Interviewer: A lone histidine sits among glutamates and hydrophobic residues at this largely helical site on peptide methionine sulfoxide reductase MsrA. How does our antibody Fv approach it?

The target is: MTTHAAATTAAATASATASANPSATDTITLGGGCFWCTEAVYERVKGVLAVESGYCNGPVKNPTYEQVCSGDTGHAEVVRVEFGTAQITLREVLEIFFVIHDPTTLNRQGNDAGTQYRSGIYFHDAAQQAVAREVLAEVDAHHGGRAVTELLPEQNYSRAEAYHQHYFANHPNQGYCAMVVAPKVEKFRKTFASKVQPA

The starting Fv is: VH: QVQLQESGPGLVKPSETLSLTCSISGVSIDDLTSSWIRQSPGKGLEWIGYIRLEIFINYNPSLKSRLTISVDTSKNQFSLKITSVTAADTAVYYCASGRFDDGYGLEYWGQGTPVTVSS VL: EIVLTQSPATLSVSPGGRASLSCRASQSIYNYLSWYQQKPGQAPRLVIYGASNRATDISPRFSGSRSGTDFNLTISRMQSGDFAVYFCQQLLRLPRTFGQGTKLEIK

Co-folded model of the target and the binder:
Amino acid sequence: MTTHAAATTAAATASATASANPSATDTITLGGGCFWCTEAVYERVKGVLAVESGYCNGPVKNPTYEQVCSGDTGHAEVVRVEFGTAQITLREVLEIFFVIHDPTTLNRQGNDAGTQYRSGIYFHDAAQQAVAREVLAEVDAHHGGRAVTELLPEQNYSRAEAYHQHYFANHPNQGYCAMVVAPKVEKFRKTFASKVQPA
Amino acid sequence: QVQLQESGPGLVKPSETLSLTCSISGVSIDDLTSSWIRQSPGKGLEWIGYIRLEIFINYNPSLKSRLTISVDTSKNQFSLKITSVTAADTAVYYCASGRFDDGYGLEYWGQGTPVTVSS
Amino acid sequence: EIVLTQSPATLSVSPGGRASLSCRASQSIYNYLSWYQQKPGQAPRLVIYGASNRATDISPRFSGSRSGTDFNLTISRMQSGDFAVYFCQQLLRLPRTFGQGTKLEIK
């Protein structure tokens, strides 16, 4: 199975071996605004095995949250999404992404303005890039050519501080979570009802 | 049990519009990527296009300028329109859908509906 | 456009025998390949997805494999219901092309 790393990564949504590889996984990195929002949604998706909030695609090494919030590090707030390819495809992961955030607002997501809130797909291999290019083209056509999502290799990734991990799960009544995060979770639940993890 | 059923006119005049509807039961269309496939005499299967959630739409480039695929979530249906038809559009038309369509294939198929383009 | 070339065009196999059908992609499609069975007067039926995974209710006599851009469908212990036309389809690039089919007939 490990000898299928390139094929598994390239076909992250489907294993090269028979149905006997139900444990095949893939990972992609996504920036869709505040990572509390994207984390909260992906934590609730069937087939998603792990979600990690972080920073990537800026030049500053090992930034702190405070540094990233300045908007001067070049980093996006992101989540790394690890998923089981027998349970959910990369395309479905990306469909969720484009439903739960606005890909048309340059360096902004809702009321969160700054380069750290930009829309981005940060792929881990060429197979992911190929799938993401198609999905992004469809989204762009839907928005009349106004999508601004960047499609780049993941670079210079740093895990966010421990207190950011699982933030919505731990603080659902915090003001931003109640007003901004919860509506995105509800949009996910309504649109992808069959993909909602059981409580 | 999931069922797909094509409906529409079996005979269409040249230069007019071919219009088909696929009704889905047993599963919500919002859980599916839904496609049109055709099979003409003497040719194999030809992929026409797909639709997902009104947002994710694509067409075969050879037909794109004449195609519209749309979904009506409230009726659990999706449709195909091909404008300016010619004899080359004569085929059996299938609707087909899957939960893992982009990596896993088309799990559910309608029985097919023949369409003839003739004066 | 990715071309899928299936071979042979027709394959004759005795009942109880073993069939091996080939589908070659014109460029890398990783594991984004599905196999369908079509009997006369019927719609295609998904048998293999993701190059090697059996679809729901498909006999373990069916198996799929990939080596680079070469894909094979193998059917062991052929039964009467297995004689049909088989198509491959690639699902990586647009358009989602099909191979031209292999007719699997009784010897």

Designer: Every structure and outcome here is a model's prediction, untested at the bench. Numbering is sequential along each chain; H: and L: mark the heavy and light chains, and target residues have no prefix. H:I55 rests against that histidine, H142, and H:F56 against F98, V135 and V139. H:Y50 and H:N58 hydrogen-bond to E138, while H:R52 pairs with E95.

Interviewer: What does L:G50D/L:R96Y do?

Designer: Predicted binding is far weaker. L:R96 forms a salt bridge with E134, despite lying near the positive R91, and tyrosine cannot supply that charge. L:G50 has no stable contact. No reliable pose emerges, so either substitution could be responsible.

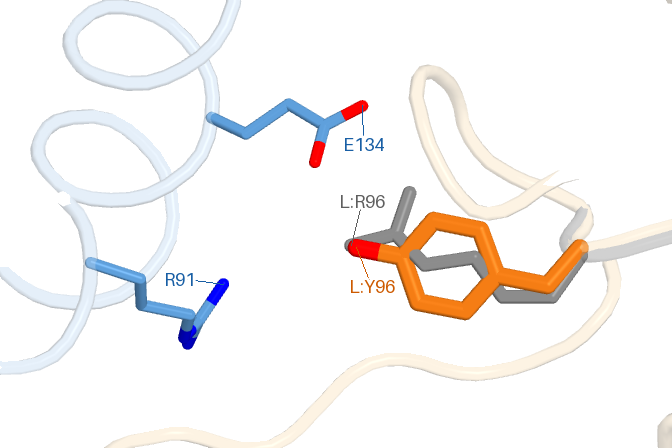
L:R96Y on the earlier pose near R91 and E134, with the old side chain gray, the new orange and target residues blue. These views use one predicted model apiece and draw its polar contacts as dashes; the text goes by what most predictions agree on, which may be fewer bonds.

Interviewer: And H:G105A, in CDR-H3?

Designer: It underperforms in silico. Neither residue holds a target contact, but the pose moves: H:Y104 reaches R91 and E95, while H:F56 leaves E138. The added methyl may alter the loop's shape.

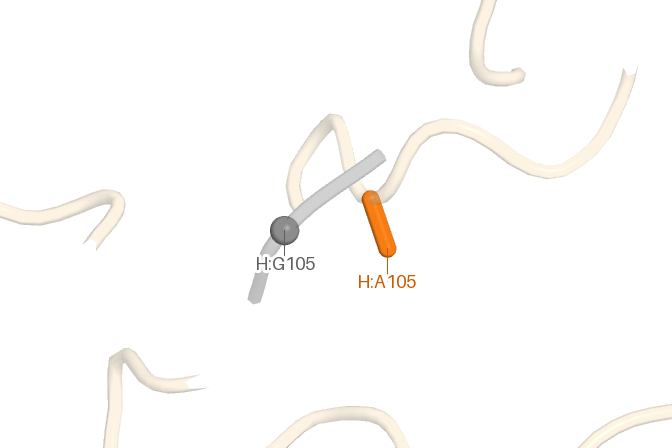
H:G105A, with no target residue close enough to draw.

Interviewer: How does H:N58R/L:N31I/L:Y32V fare?

Designer: It is a much poorer predicted binder, with no dependable pose. In the parent sequence, H:N58 hydrogen-bonds to E138, L:Y32 grazes V131 and L:N31 has no lasting contact. Arginine complements glutamate in charge but may be too long here, though the three substitutions cannot be separated.

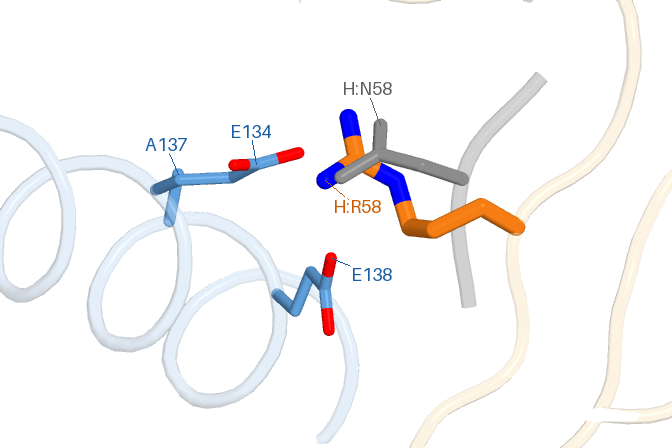
H:N58R near E134, A137 and E138.

Interviewer: What about H:I55Y/H:F56Y/L:S52I?

Designer: A large predicted loss, and the pose is uncertain. Both CDR-H2 substitutions bring hydroxyls toward a largely hydrophobic patch, where burying them could be costly. Isoleucine also cannot reproduce the hydrogen bond from L:S52 to the S15 backbone.

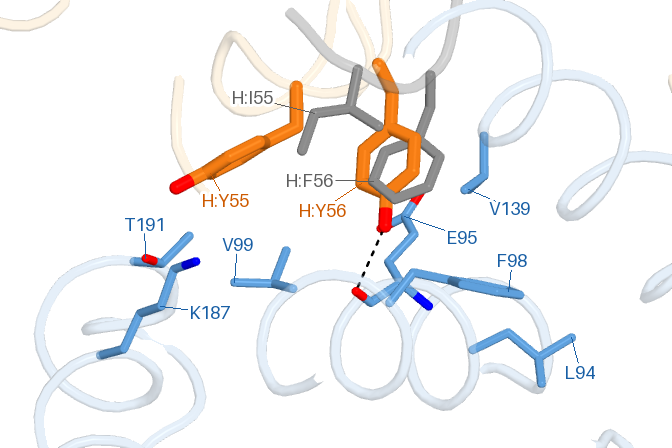
H:I55Y/H:F56Y among target residues including F98, V99 and V139.

Interviewer: Where does L:N31S/L:N53T lead?

Designer: It is predicted to diminish binding. L:N53 lies against S19, whereas neither new residue settles on the target, and the pose changes. That small lost contact is only a partial explanation.

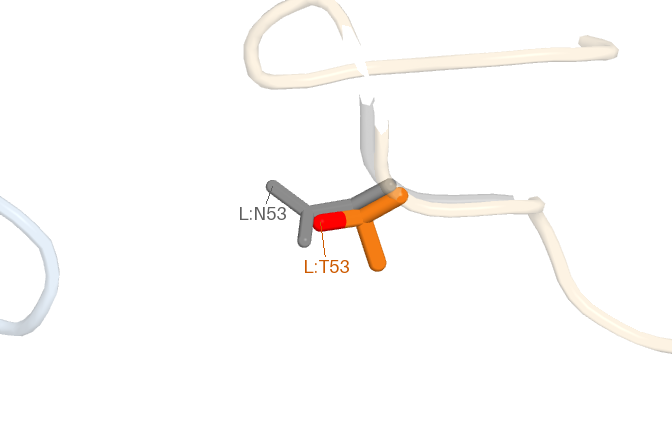
L:N53T, with the old binder on the new pose and no target residue in drawing range.

Interviewer: And H:Y104I/L:Y30E?

Designer: Predicted binding is about unchanged. H:Y104 gives up its hydrogen bond to the T85 backbone and its packing on T89, and L:Y30 its contact with A127. As the pose adjusts, L:R93 replaces L:R96 as the salt-bridge partner of E134. Neither tyrosine appears essential, but the parent sequence stays.

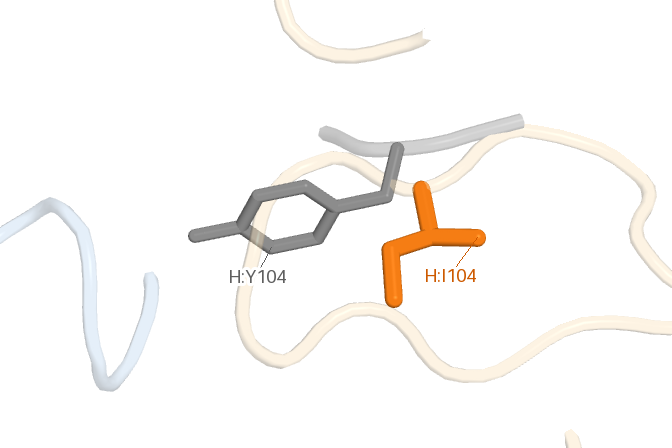
H:Y104I, with the old binder on the new pose and no target residue near enough to show.

Interviewer: What happens with H:D101G/H:Y104I?

Designer: This outperforms in silico and becomes the parent sequence. H:D101 has no steady partner, but the glycine's backbone hydrogen-bonds to E92, perhaps because removing a negative charge allows a closer approach. H:I104 again holds no contact. In the shifted pose, H:F56 gains V99 and L:R93 pairs with E134, while H:D31 loses its bond to S194. The glycine is a plausible cause, though never tested alone.

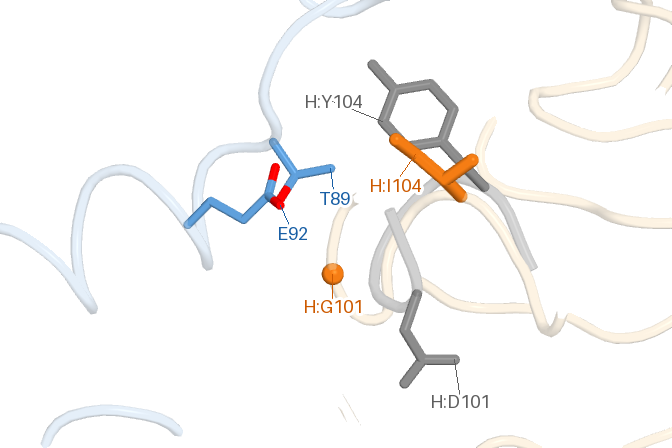
H:D101G/H:Y104I near T89 and E92, with the old binder on the new pose.

Interviewer: What comes of H:G101Y/L:Y32L/L:L94W?

Designer: It underperforms badly in silico. H:Y101 packs against E92 in place of the backbone bond. L:L32 meets T17 instead of brushing L90, and L:W94 trades leucine's packing and backbone bond at E134 for hydrogen bonds to E134 and E138. The added bulk may displace the Fv, as H:F56 loses V99 and H:N58 its packing on E138.

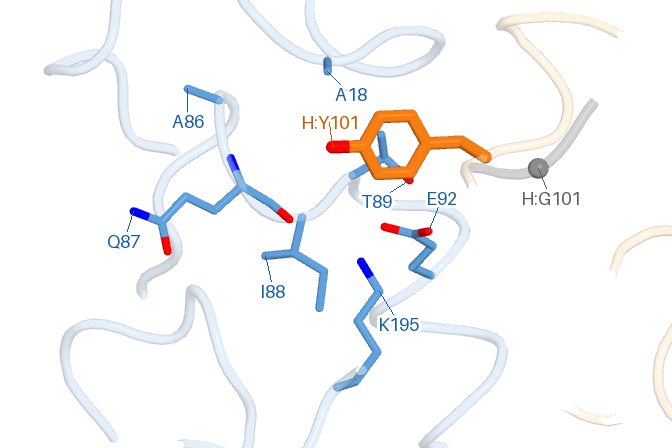
H:G101Y near Q87, T89, E92 and K195, with the old binder on the new pose.

Interviewer: How about L:Y32L/L:R93H?

Designer: Predicted binding is weaker. Histidine, shorter and mostly neutral, loses the arginine's salt bridge and packing with E134, and L:L32 finds no partner. H:F56 also slips off V99. The lost charge pair is a likely contributor.

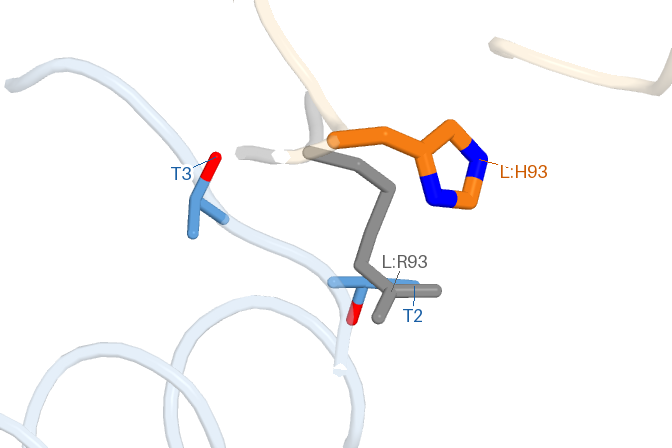
L:R93H near T2 and T3, with the old binder on the new pose.

Interviewer: And H:I55H/H:G103H?

Designer: The pair is predicted to diminish binding sharply. H:H55 still touches H142, and H:H103 skims Q87 and K195 instead of T89. But the pose shifts, separating H:Y50 from E138 and H:L53 from T191. Either ring might be hard to accommodate.

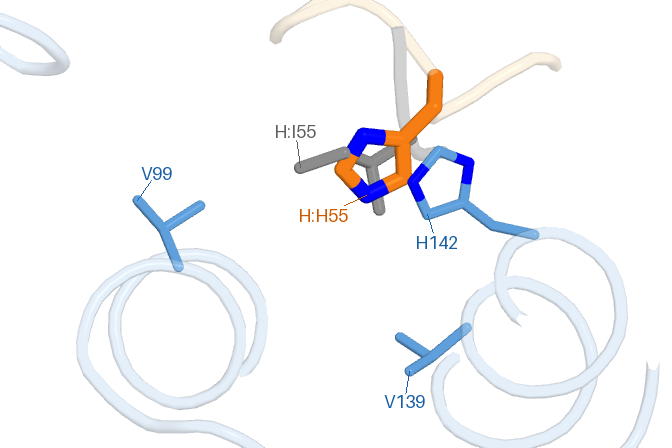
H:I55H beside V99, V139 and H142.

Interviewer: What does H:I55W do alone?

Designer: It gives a far poorer predicted binder. Tryptophan keeps H142 and adds V99, yet H:F56 loses F98 and the H:E54 backbone loses its bond to H142. Every variant with a ring here fares badly, suggesting that compact isoleucine lets its neighbours seat properly.

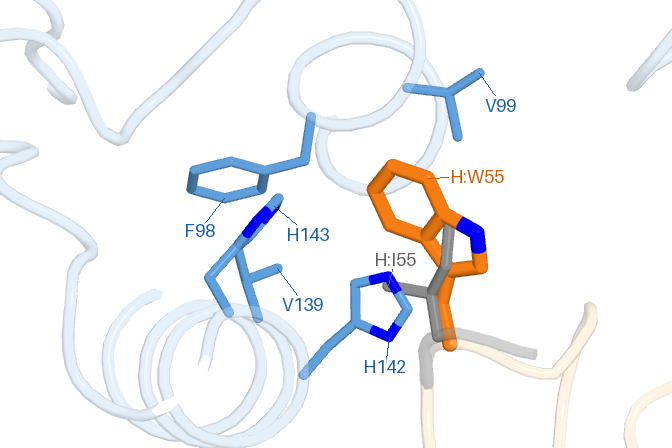
H:I55W near F98, V99, V139, H142 and H143.

Interviewer: What about H:D102N?

Designer: A predicted gain, and it is carried forward. The aspartate's salt bridge with R91 gives way to packing on Q87, a backbone-to-backbone bond with it, and a backbone bond to E92. A neutral amide probably sits more comfortably near that glutamate.

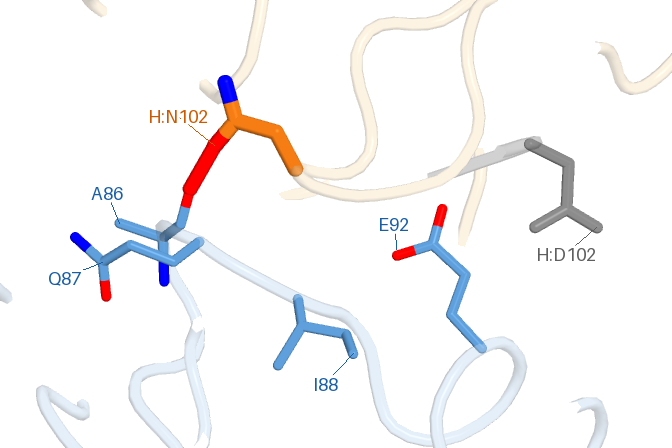
H:D102N near A86, Q87, I88 and E92, with the old binder on the new pose.

Interviewer: How does H:G105A/L:Y30E/L:N53T turn out?

Designer: It is predicted to boost binding, and all three join the parent sequence. Contacts do not explain why: H:A105 and L:T53, like their predecessors, have no steady partner, and L:E30 only grazes A127, where tyrosine packs. Each appears earlier in a losing or neutral trial, so context seems to matter.

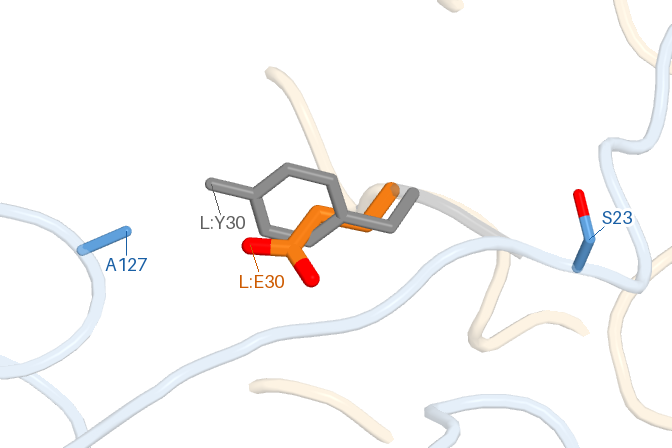
L:Y30E near S23 and A127.

Interviewer: And H:G103E/L:R93K?

Designer: Predicted binding is much weaker. H:E103 packs on R91, whereas glycine only brushes T89 and E92. Lysine keeps the positive charge but not the contact with E134, which returns to L:R96. H:F56 loses V99, and L:L94 its backbone bond to E134. Either substitution could drive the shift.

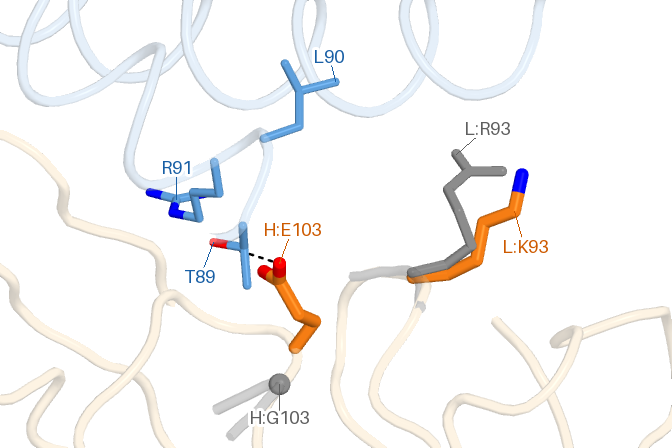
H:G103E/L:R93K with T89, L90 and R91, the old binder laid on the new pose.

Interviewer: Which design is best overall?

Designer: The one carrying H:D101G/H:D102N/H:Y104I/H:G105A/L:Y30E/L:N53T. It is a far better predicted binder than the start, with a confidently modelled interface, although the H:N102 contacts are no longer evident.

Its sequence is: VH: QVQLQESGPGLVKPSETLSLTCSISGVSIDDLTSSWIRQSPGKGLEWIGYIRLEIFINYNPSLKSRLTISVDTSKNQFSLKITSVTAADTAVYYCASGRFGNGIALEYWGQGTPVTVSS VL: EIVLTQSPATLSVSPGGRASLSCRASQSIENYLSWYQQKPGQAPRLVIYGASTRATDISPRFSGSRSGTDFNLTISRMQSGDFAVYFCQQLLRLPRTFGQGTKLEIK

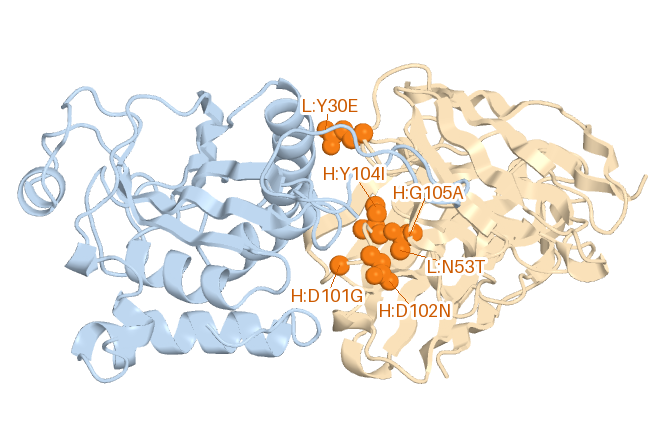
The final complex, with the target pale blue, the binder pale orange and changed side chains as orange spheres.

Interviewer: So what does this target want?

Designer: The predictions favor a snug hydrophobic core: H:F56 on F98, V99, V135 and V139, compact H:I55 on H142, H:L53 on T191 and F192, and H:F100 on I96 and F192. Around it, glutamates need partners: arginines at H:R52 for E95 and L:R93 for E134, hydrogen-bond donors at H:Y50 and H:N58 for E138, and the backbones of L:L94 for E134 and H:G101 for E92.

Near E92, they favor small or neutral CDR-H3 residues over aspartates. They argue against a ring replacing H:I55 and, less firmly because those substitutions come in groups, against enlarging H:G101 or H:G103 or replacing L:R93. An extra contact is a poor bargain when it unseats the core.